# Mutating a minibinder against a Bacillaceae DUF1878 protein

The target was a DUF1878 domain-containing protein from Bacillaceae, possibly a single domain of it.

Target sequence: METIDQKLEKFEFYQSLFLKMIESDQNAFYKMVIEKQLAKQDVEQFYNLCEQLTRELKEMKEEKFVYFYPLFQQFKVRLHEKLKPAEVIAACLQQGLYPELMEALKRNL

Starting minibinder, 81 residues: NEVFIMALEMLYLLMEEAKSKKNKKRALKRRKLNHKIYHKMAKKSKDPREKEFFELLESSVMKIETLEEVEAVMKKARALL

The two are predicted to dock like this:
């Protein structure tokens, strides 16, 4: 069970997300973060994963690879346990997060 | 609907924070920020029920101090969903 201090830190993070959601109707990922009750560090880990896989995707494309299933396997294995690949890929695409990566991953669903 | 439910849960957490009596400055900052959020959500809302929902939360957030007060506001707010 979360302590009151942990709940309040997550709450403060969600306040920042609400403010961002006011700025745009394209906010499906932020809504999913709140809905699944992810902490700030869970989201930071997700961003780090996506940044790494985006770099790997760029390298694979430079080498003329067109088969990206290994990226999808890494994404699936390292994704937070509360998140399902299909749901998070859709949320990221709706919000415009990592679009090149998410389009590549989507093909393996 | 999950966004609206979380907006309501934020009221409850603000009341719990007040009961803990830890760090009164930070607690007030969170209430003021939530007041701002509710205000902006009400202004953005095109649905009259959604607007009334956030206006209720906006008018209440700086005044709640007890569980009974929070539960009364939450009951009214849920009826608007």
């Amino acid at each position: 069970m979360e302590t009151i201090d942990q709940k309040l830190e997550k709450f403060e993070f969600y306040q920042s997300l609400f403010l961002k959601m006011i700025e745009s109707d394209q906010n499906a990922f932020y809504k999913m973060v709140i809905e699944k009750q992810l902490a700030k560090q869970d989201v930071e880990q997700f961003y780090n994963l996506c940044e790494q896989l985006t770099r790997e995707l760029k390298e694979m494309k430079e080498e003329k690879f067109v088969y990206f299933y290994p990226l999808f396997q890494q994404f699936k294995v390292r994704l937070h346990e509360k998140l399902k690949p299909a749901e998070v890929i859709a949320a990221c695409l709706q919000q415009g997060l990592y679009p090149e990566l998410m389009e590549a991953l989507k093909r393996n669903l | 609907n999950e966004v609206f439910i979380m907006a309501l849960e934020m009221l409850y957490l603000l009341m719990e924070e007040a009961k803990s009596k830890k760090n009164k400055k930070r607690a007030l900052k969170r209430r003021k920020l939530n007041h701002k959020i509710y205000h902006k959500m009400a202004k953005k809302s095109k649905d009259p029920r959604e607007k009334e929902f956030f206006e209720l939360l906006e008018s209440s957030v700086m005044k709640i101090e007890t569980l009974e007060e929070v539960e009364a506001v939450m009951k009214k707010a849920r009826a608007l969903l």

Every structure and change in binding described here was predicted by computation, and none was measured.

## Round 1: A7M/R30F/I37E

We begin with A7M/R30F/I37E, a predicted loss against the starting design. The binder's Ala7, in helix 1, had only grazed the target's Phe18. In helix 2, Arg30 had rested against target Phe11, formed a salt bridge with Glu12 and made a backbone hydrogen bond with Gln15, while the binder's Ile37 lay against target Gln15, Phe18 and Leu19.

The mutant could not be placed reliably, so we have to reason from the old contacts. Phenylalanine cannot form a salt bridge, and glutamate brings a charge to a largely oily patch. Either could have hurt, as could the extra bulk at position 7.

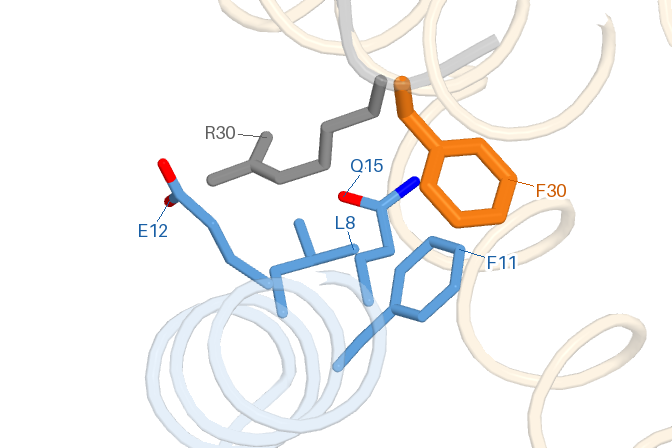
R30F laid onto the earlier pose beside target Leu8, Phe11, Glu12 and Gln15, with the old side chain gray, the new one orange and target residues blue. The close-ups each come from a single predicted structure, whose polar contacts are dashed; the description keeps to bonds found in a majority of the models.

## Round 2: K22F/R30Y/N34A

K22F/R30Y/N34A, all in binder helix 2, was predicted to be severely damaging. Lys22 had been only marginally in contact with the target's Asp5, but the binder's Asn34 had leaned on target Phe11 and hydrogen-bonded to Gln15. Alanine has no side-chain group to make that bond, and tyrosine at position 30 has no positive charge to offer the target's Glu12. With no dependable model of this complex, the loss of those polar links was a plausible cause that could not be separated from K22F.

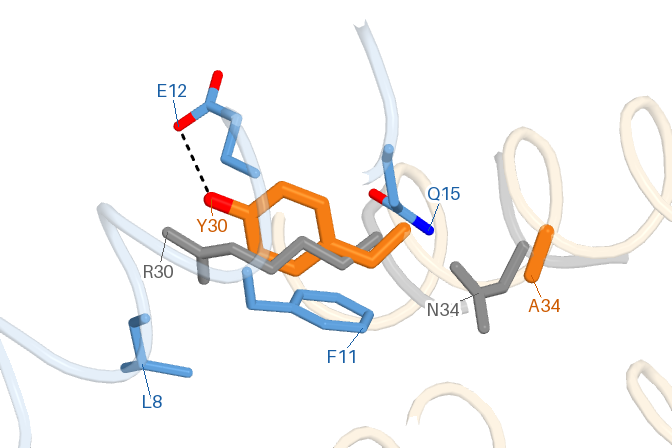
R30Y and N34A with target Leu8, Phe11, Glu12 and Gln15.

## Round 3: L11I

The single mutation L11I was expected to reduce affinity. The binder's Leu11, in helix 1, had no consistent contact with the target, and the isoleucine version gave no trustworthy binding arrangement, so contacts did not explain the result. Isoleucine branches closer to the backbone than leucine and suits helices less well, which may have disturbed the binder's own fold.

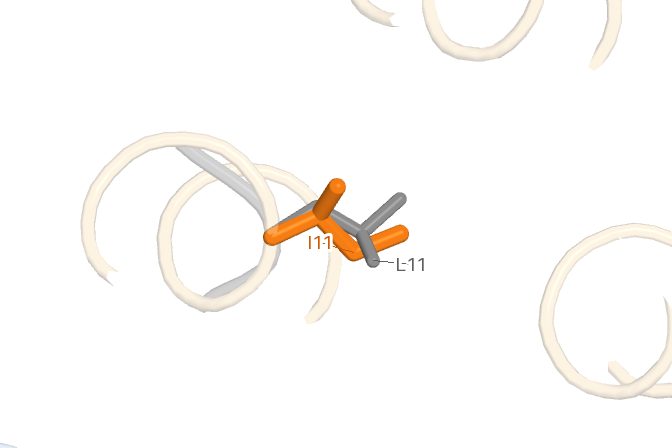
L11I, with no target residue near enough to be drawn.

## Round 4: K44E

Next came K44E, in binder helix 2, and it was inferior by the score. Lys44 had donated a hydrogen bond to the backbone of target Met21 and formed a salt bridge with Asp25. Glutamate can do neither. Its actual position remained uncertain, however, so we cannot tell from this mutant whether the lost bonds or the new side chain were responsible.

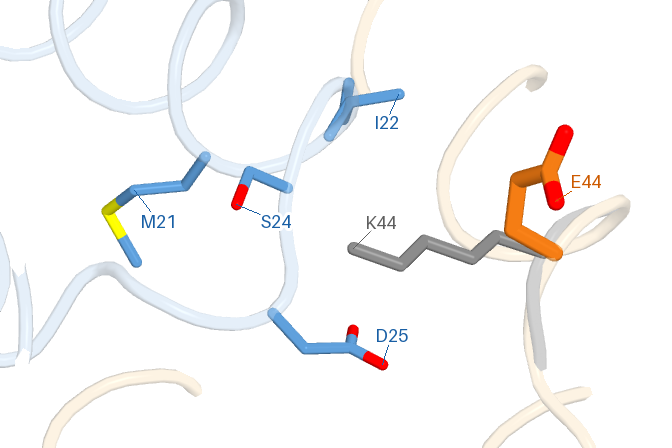
K44E laid onto the earlier pose beside target Met21, Ile22, Ser24 and Asp25.

## Round 5: M10Q

M10Q brought a large predicted loss. The binder's Met10, in helix 1, had nestled among the target's Phe11, Tyr14, Gln15 and Phe18. Three of those are aromatic, and methionine's flexible, nonpolar chain fits well against such rings. Glutamine is similar in length, but its amide needs hydrogen-bonding partners when buried. The mutant's placement was unresolved, yet this lone change suggested that the site needed a hydrophobic residue.

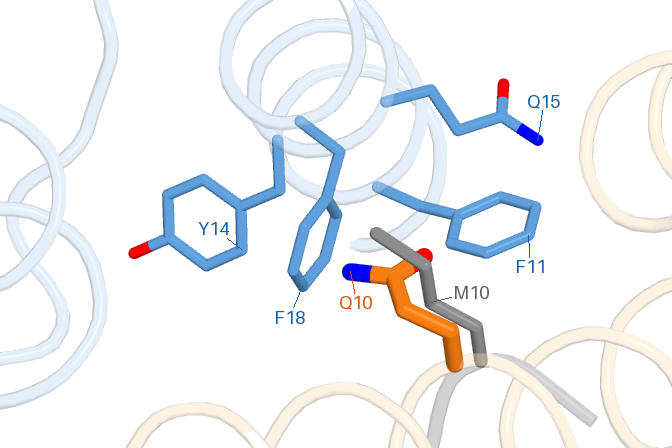
M10Q with target Phe11, Tyr14, Gln15 and Phe18.

## Round 6: K44D

K44D was expected to enhance affinity greatly, and it became the best design so far. The binder's Asp44 gave up the lysine's bonds to target Met21 and Asp25 and made no lasting contact of its own. Elsewhere, binder Ala7 and Met41 both settled against target Phe18. In exchange, binder Met10 lost touch with target Tyr14, binder Asn34 with target Phe11, and binder Ile37 with target Gln15.

Why would aspartate help when glutamate had not? They carry the same charge, so length is the more likely explanation. A shorter side chain may have let the helices seat differently around the target's Phe18.

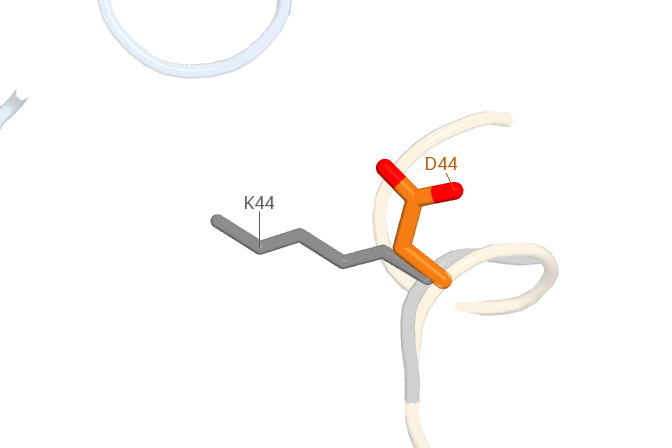
K44D, with the old binder laid onto the new pose and no target residue near enough to be drawn.

## Round 7: L11I/D44K/I64V

Applied to the Asp44 design, L11I/D44K/I64V was far inferior by the score. Binder position 11 and loop position 64 stayed clear of the target before and after. The restored Lys44 regained its salt bridge with target Asp25, and binder Met6 and Glu9 picked up target Phe11. But binder Ala7 and Met10 came away from target Phe18, and binder Leu14 from target Phe11.

Recovering a salt bridge, then, did not guarantee a better design. Both isoleucine at 11 and lysine at 44 had fared worse in earlier single comparisons, so both may have contributed.

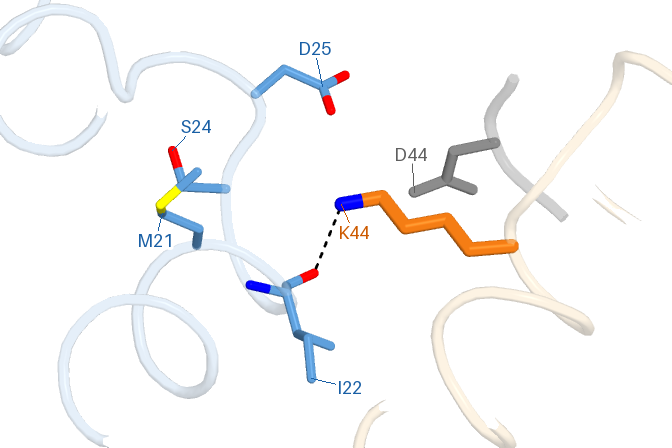
D44K with target Met21, Ile22, Ser24 and Asp25.

## Round 8: N23Q/N34L/E71K

N23Q/N34L/E71K gave a large predicted gain and joined Asp44 in the best design so far. In binder helix 2, Asn23 had made no regular contact, whereas the longer Gln23 reached the target's Ile4. The binder's Leu34 gave up asparagine's hydrogen bond to target Gln15 and only brushed Phe11 and Gln15. Position 71, in binder helix 4, stayed off the interface with either charge.

The binder also shifted on the target. Its Asn1 now hydrogen-bonded to target Lys31, and its Phe4 met target Phe18. Binder Met6 moved from target Tyr14 and Ile34 to Glu35, which binder Glu2 no longer touched. Leucine favors a helix more than asparagine does and may have steadied helix 2, but the credit belonged to the three mutations as a set.

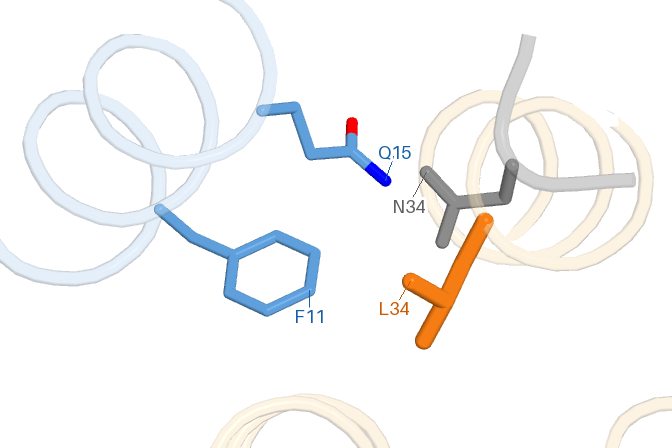
N34L with target Phe11 and Gln15.

## Round 9: D44N

D44N was predicted to be tolerated, with essentially no change, and Asp44 was retained. In the shifted arrangement, the binder's aspartate just skimmed target Ile22. Asparagine added a hydrogen bond to that residue's backbone, to no evident benefit. Since these two side chains are alike in size and differ in charge, the result supported the idea that shortness was what counted at position 44.

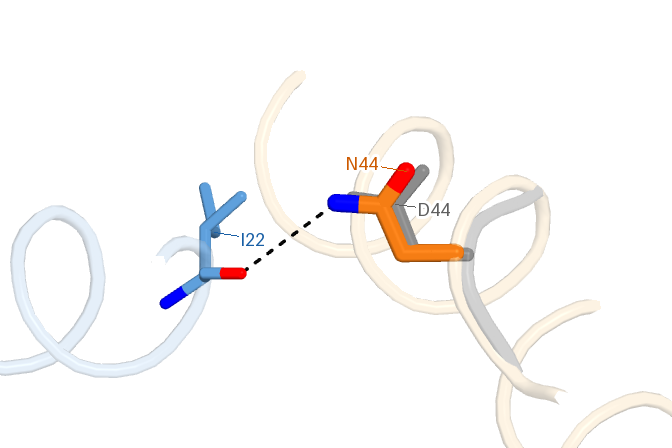
D44N with target Ile22.

## Round 10: N1D/F4Y/L34A

With N1D/F4Y/L34A, affinity was expected to fall sharply. The binder's terminal Asn1 had hydrogen-bonded to target Lys31, and its Phe4, in helix 1, had lain against target Phe18 and Met21. Alanine removed most of the lightly engaged side chain at binder position 34. Aspartate might seem a natural partner for a lysine, and tyrosine keeps an aromatic ring, but no credible complex emerged to show what they did. The old contacts pointed to no clear culprit.

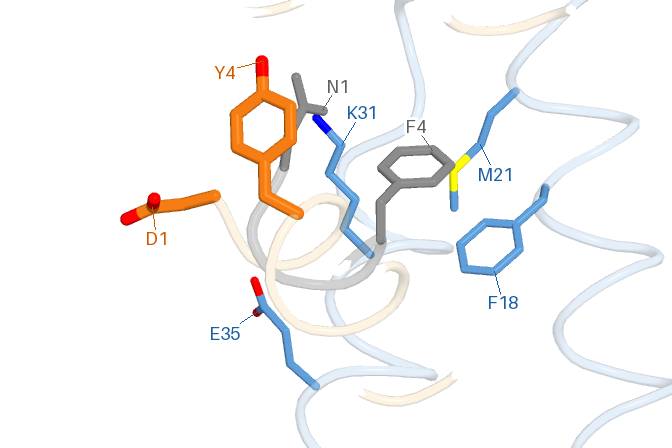
F4Y and N1D laid onto the earlier pose beside target Phe18, Met21, Lys31 and Glu35.

## Round 11: A18P

A18P was predicted to be highly damaging. The binder's Ala18 sat in the loop between helices 1 and 2, making only glancing contact with target Ile4, so there was little direct interaction to lose. Proline restricts the backbone and lacks an amide hydrogen. The mutant could not be positioned with any certainty, but a distorted connection between the two binding helices would account for the result.

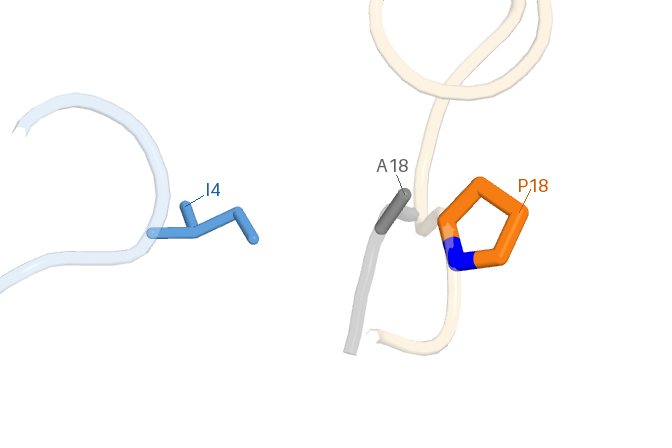
A18P laid onto the earlier pose beside target Ile4.

## Round 12: L14T/Q23K/I37M

A large predicted loss followed L14T/Q23K/I37M. The binder's Leu14, in helix 1, had covered target Lys7, Leu8 and Phe11, and threonine is smaller and more polar. Lysine put a charge where the binder's Gln23 had met the nonpolar target Ile4. Methionine kept binder position 37 hydrophobic but changed the shape presented to target Gln15, Phe18 and Leu19. Poorer packing was a reasonable inference, though the new contacts were unknown and the three effects could not be untangled.

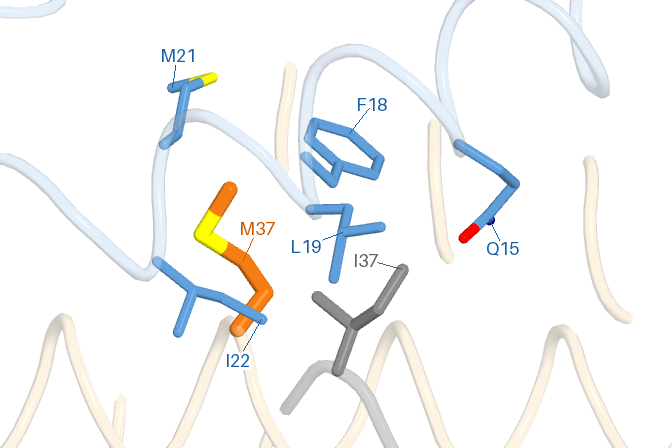
I37M with target Gln15, Phe18, Leu19, Met21 and Ile22.

## Round 13: F4Y/Q23N/K40F

The combination F4Y/Q23N/K40F scored as markedly inferior and yielded no convincing arrangement of the two proteins. Tyrosine added a hydroxyl to the binder ring facing target Phe18 and Met21, and asparagine shortened the binder side chain that had reached target Ile4. In helix 2, the binder's Lys40 had rested on target Ile22. Lysine's flexible hydrocarbon stem can follow a nonpolar surface, where a rigid phenyl ring might not fit. Any of these could have contributed.

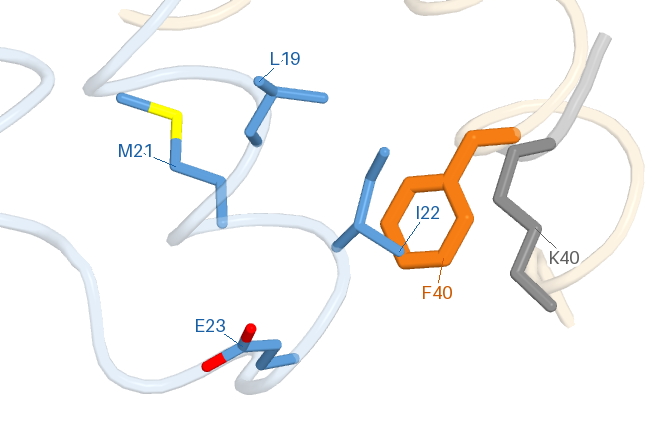
K40F laid onto the earlier pose beside target Leu19, Met21, Ile22 and Glu23.

## Round 14: L11I/R30W/L33T

L11I/R30W/L33T was expected to reduce affinity substantially. Binder Leu11 by now touched target Phe11, and isoleucine did too. Likewise, Thr33 kept the binder's contact with target Gln15. The binder's Trp30 still lay across target Phe11, Glu12 and Gln15, but the arginine's salt bridge to Glu12 and its hydrogen bonds with Gln15 were gone. Binder Gln23 gained target Leu8, while binder Ile37 lost target Gln15.

Touching the same residues was apparently not enough without the polar bonds. Still, isoleucine and threonine both branch near the backbone and may have weakened the helices, so R30W could not take all the blame.

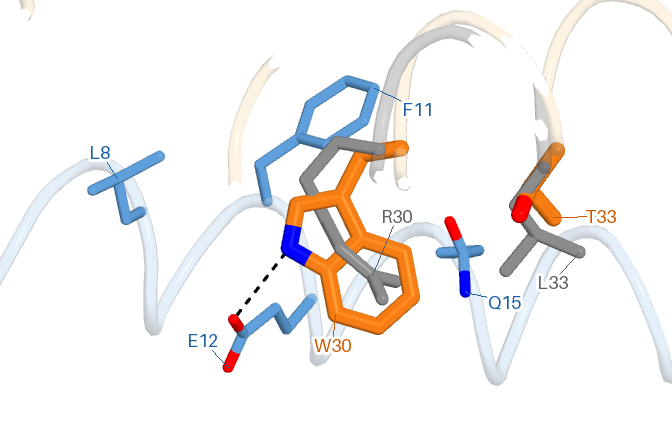
R30W and L33T with target Leu8, Phe11, Glu12 and Gln15.

## Round 15: F4Y

On its own, F4Y was predicted to be neutral, and Phe4 stayed. The binder's tyrosine met target Phe18 and Met21 just as phenylalanine had, suggesting that the ring did the work and the hydroxyl was accommodated. The losses in rounds 10 and 13 therefore probably arose from the accompanying mutations.

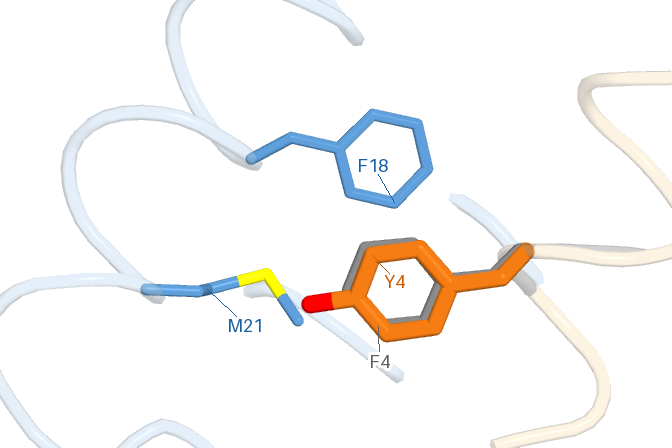
F4Y with target Phe18 and Met21.

## Round 16: L11K/Q23Y/R26V

L11K/Q23Y/R26V produced a steep predicted loss. The binder's Arg26, in helix 2, had formed salt bridges with both Asp5 and Glu12 of the target while lying against Leu8. Valine has neither that reach nor that charge. Meanwhile, binder Lys11 brought a charge toward target Phe11, and binder Tyr23 put a bulky ring near target Ile4. All three were plausible liabilities, and the modelled complex was too uncertain to distinguish among them.

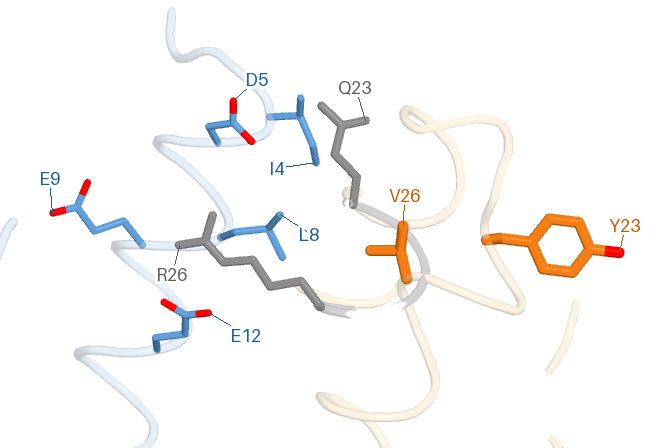
R26V and Q23Y laid onto the earlier pose beside target Ile4, Asp5, Leu8, Glu9 and Glu12.

## The best design and what the target wants

The best design overall came from round 8 and carried N23Q/N34L/K44D/E71K. It was far superior to the start by the score, and its interface was predicted with confidence.

Final sequence: NEVFIMALEMLYLLMEEAKSKKQKKRALKRRKLLHKIYHKMAKDSKDPREKEFFELLESSVMKIETLEEVKAVMKKARALL

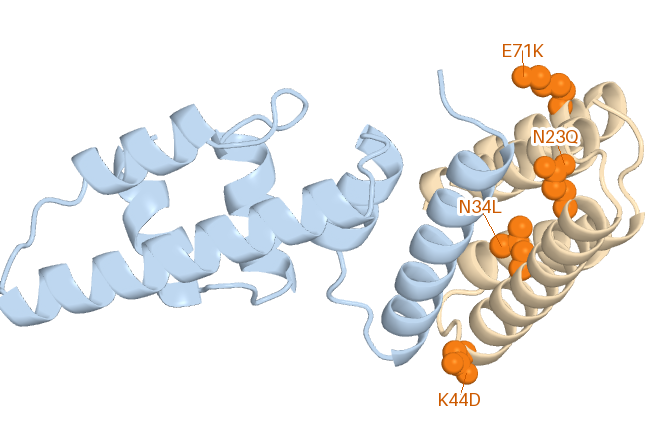
The whole final complex, with the target pale blue, the binder pale orange and side chains that differ from the start as orange spheres.

The predictions favor hydrophobic coverage of the target's Phe11, Tyr14 and Phe18 and their neighbors. Binder Val3, Phe4, Ala7, Met10, Leu11, Leu14 and Ile37 supplied it, while Lys40 and Met41 covered target Ile22. The most direct evidence supported methionine over glutamine at position 10, and either phenylalanine or tyrosine at position 4.

Beside that surface, the models favor long, positive side chains facing the target's Asp5 and Glu12, as binder Arg26 and Arg30 provided. Every variant that replaced either fared worse, though always with other mutations present. Binder Glu17 added a salt bridge to target Lys7, and binder Asn1 a hydrogen bond to target Lys31. Position 44 did best with a short aspartate or asparagine, while Gln23, Leu34 and Lys71 were supported only as a group.

Finally, the predictions argue against polar substitutions in the hydrophobic contact patch, lysine or glutamate at binder position 44, isoleucine at 11 and proline at 18.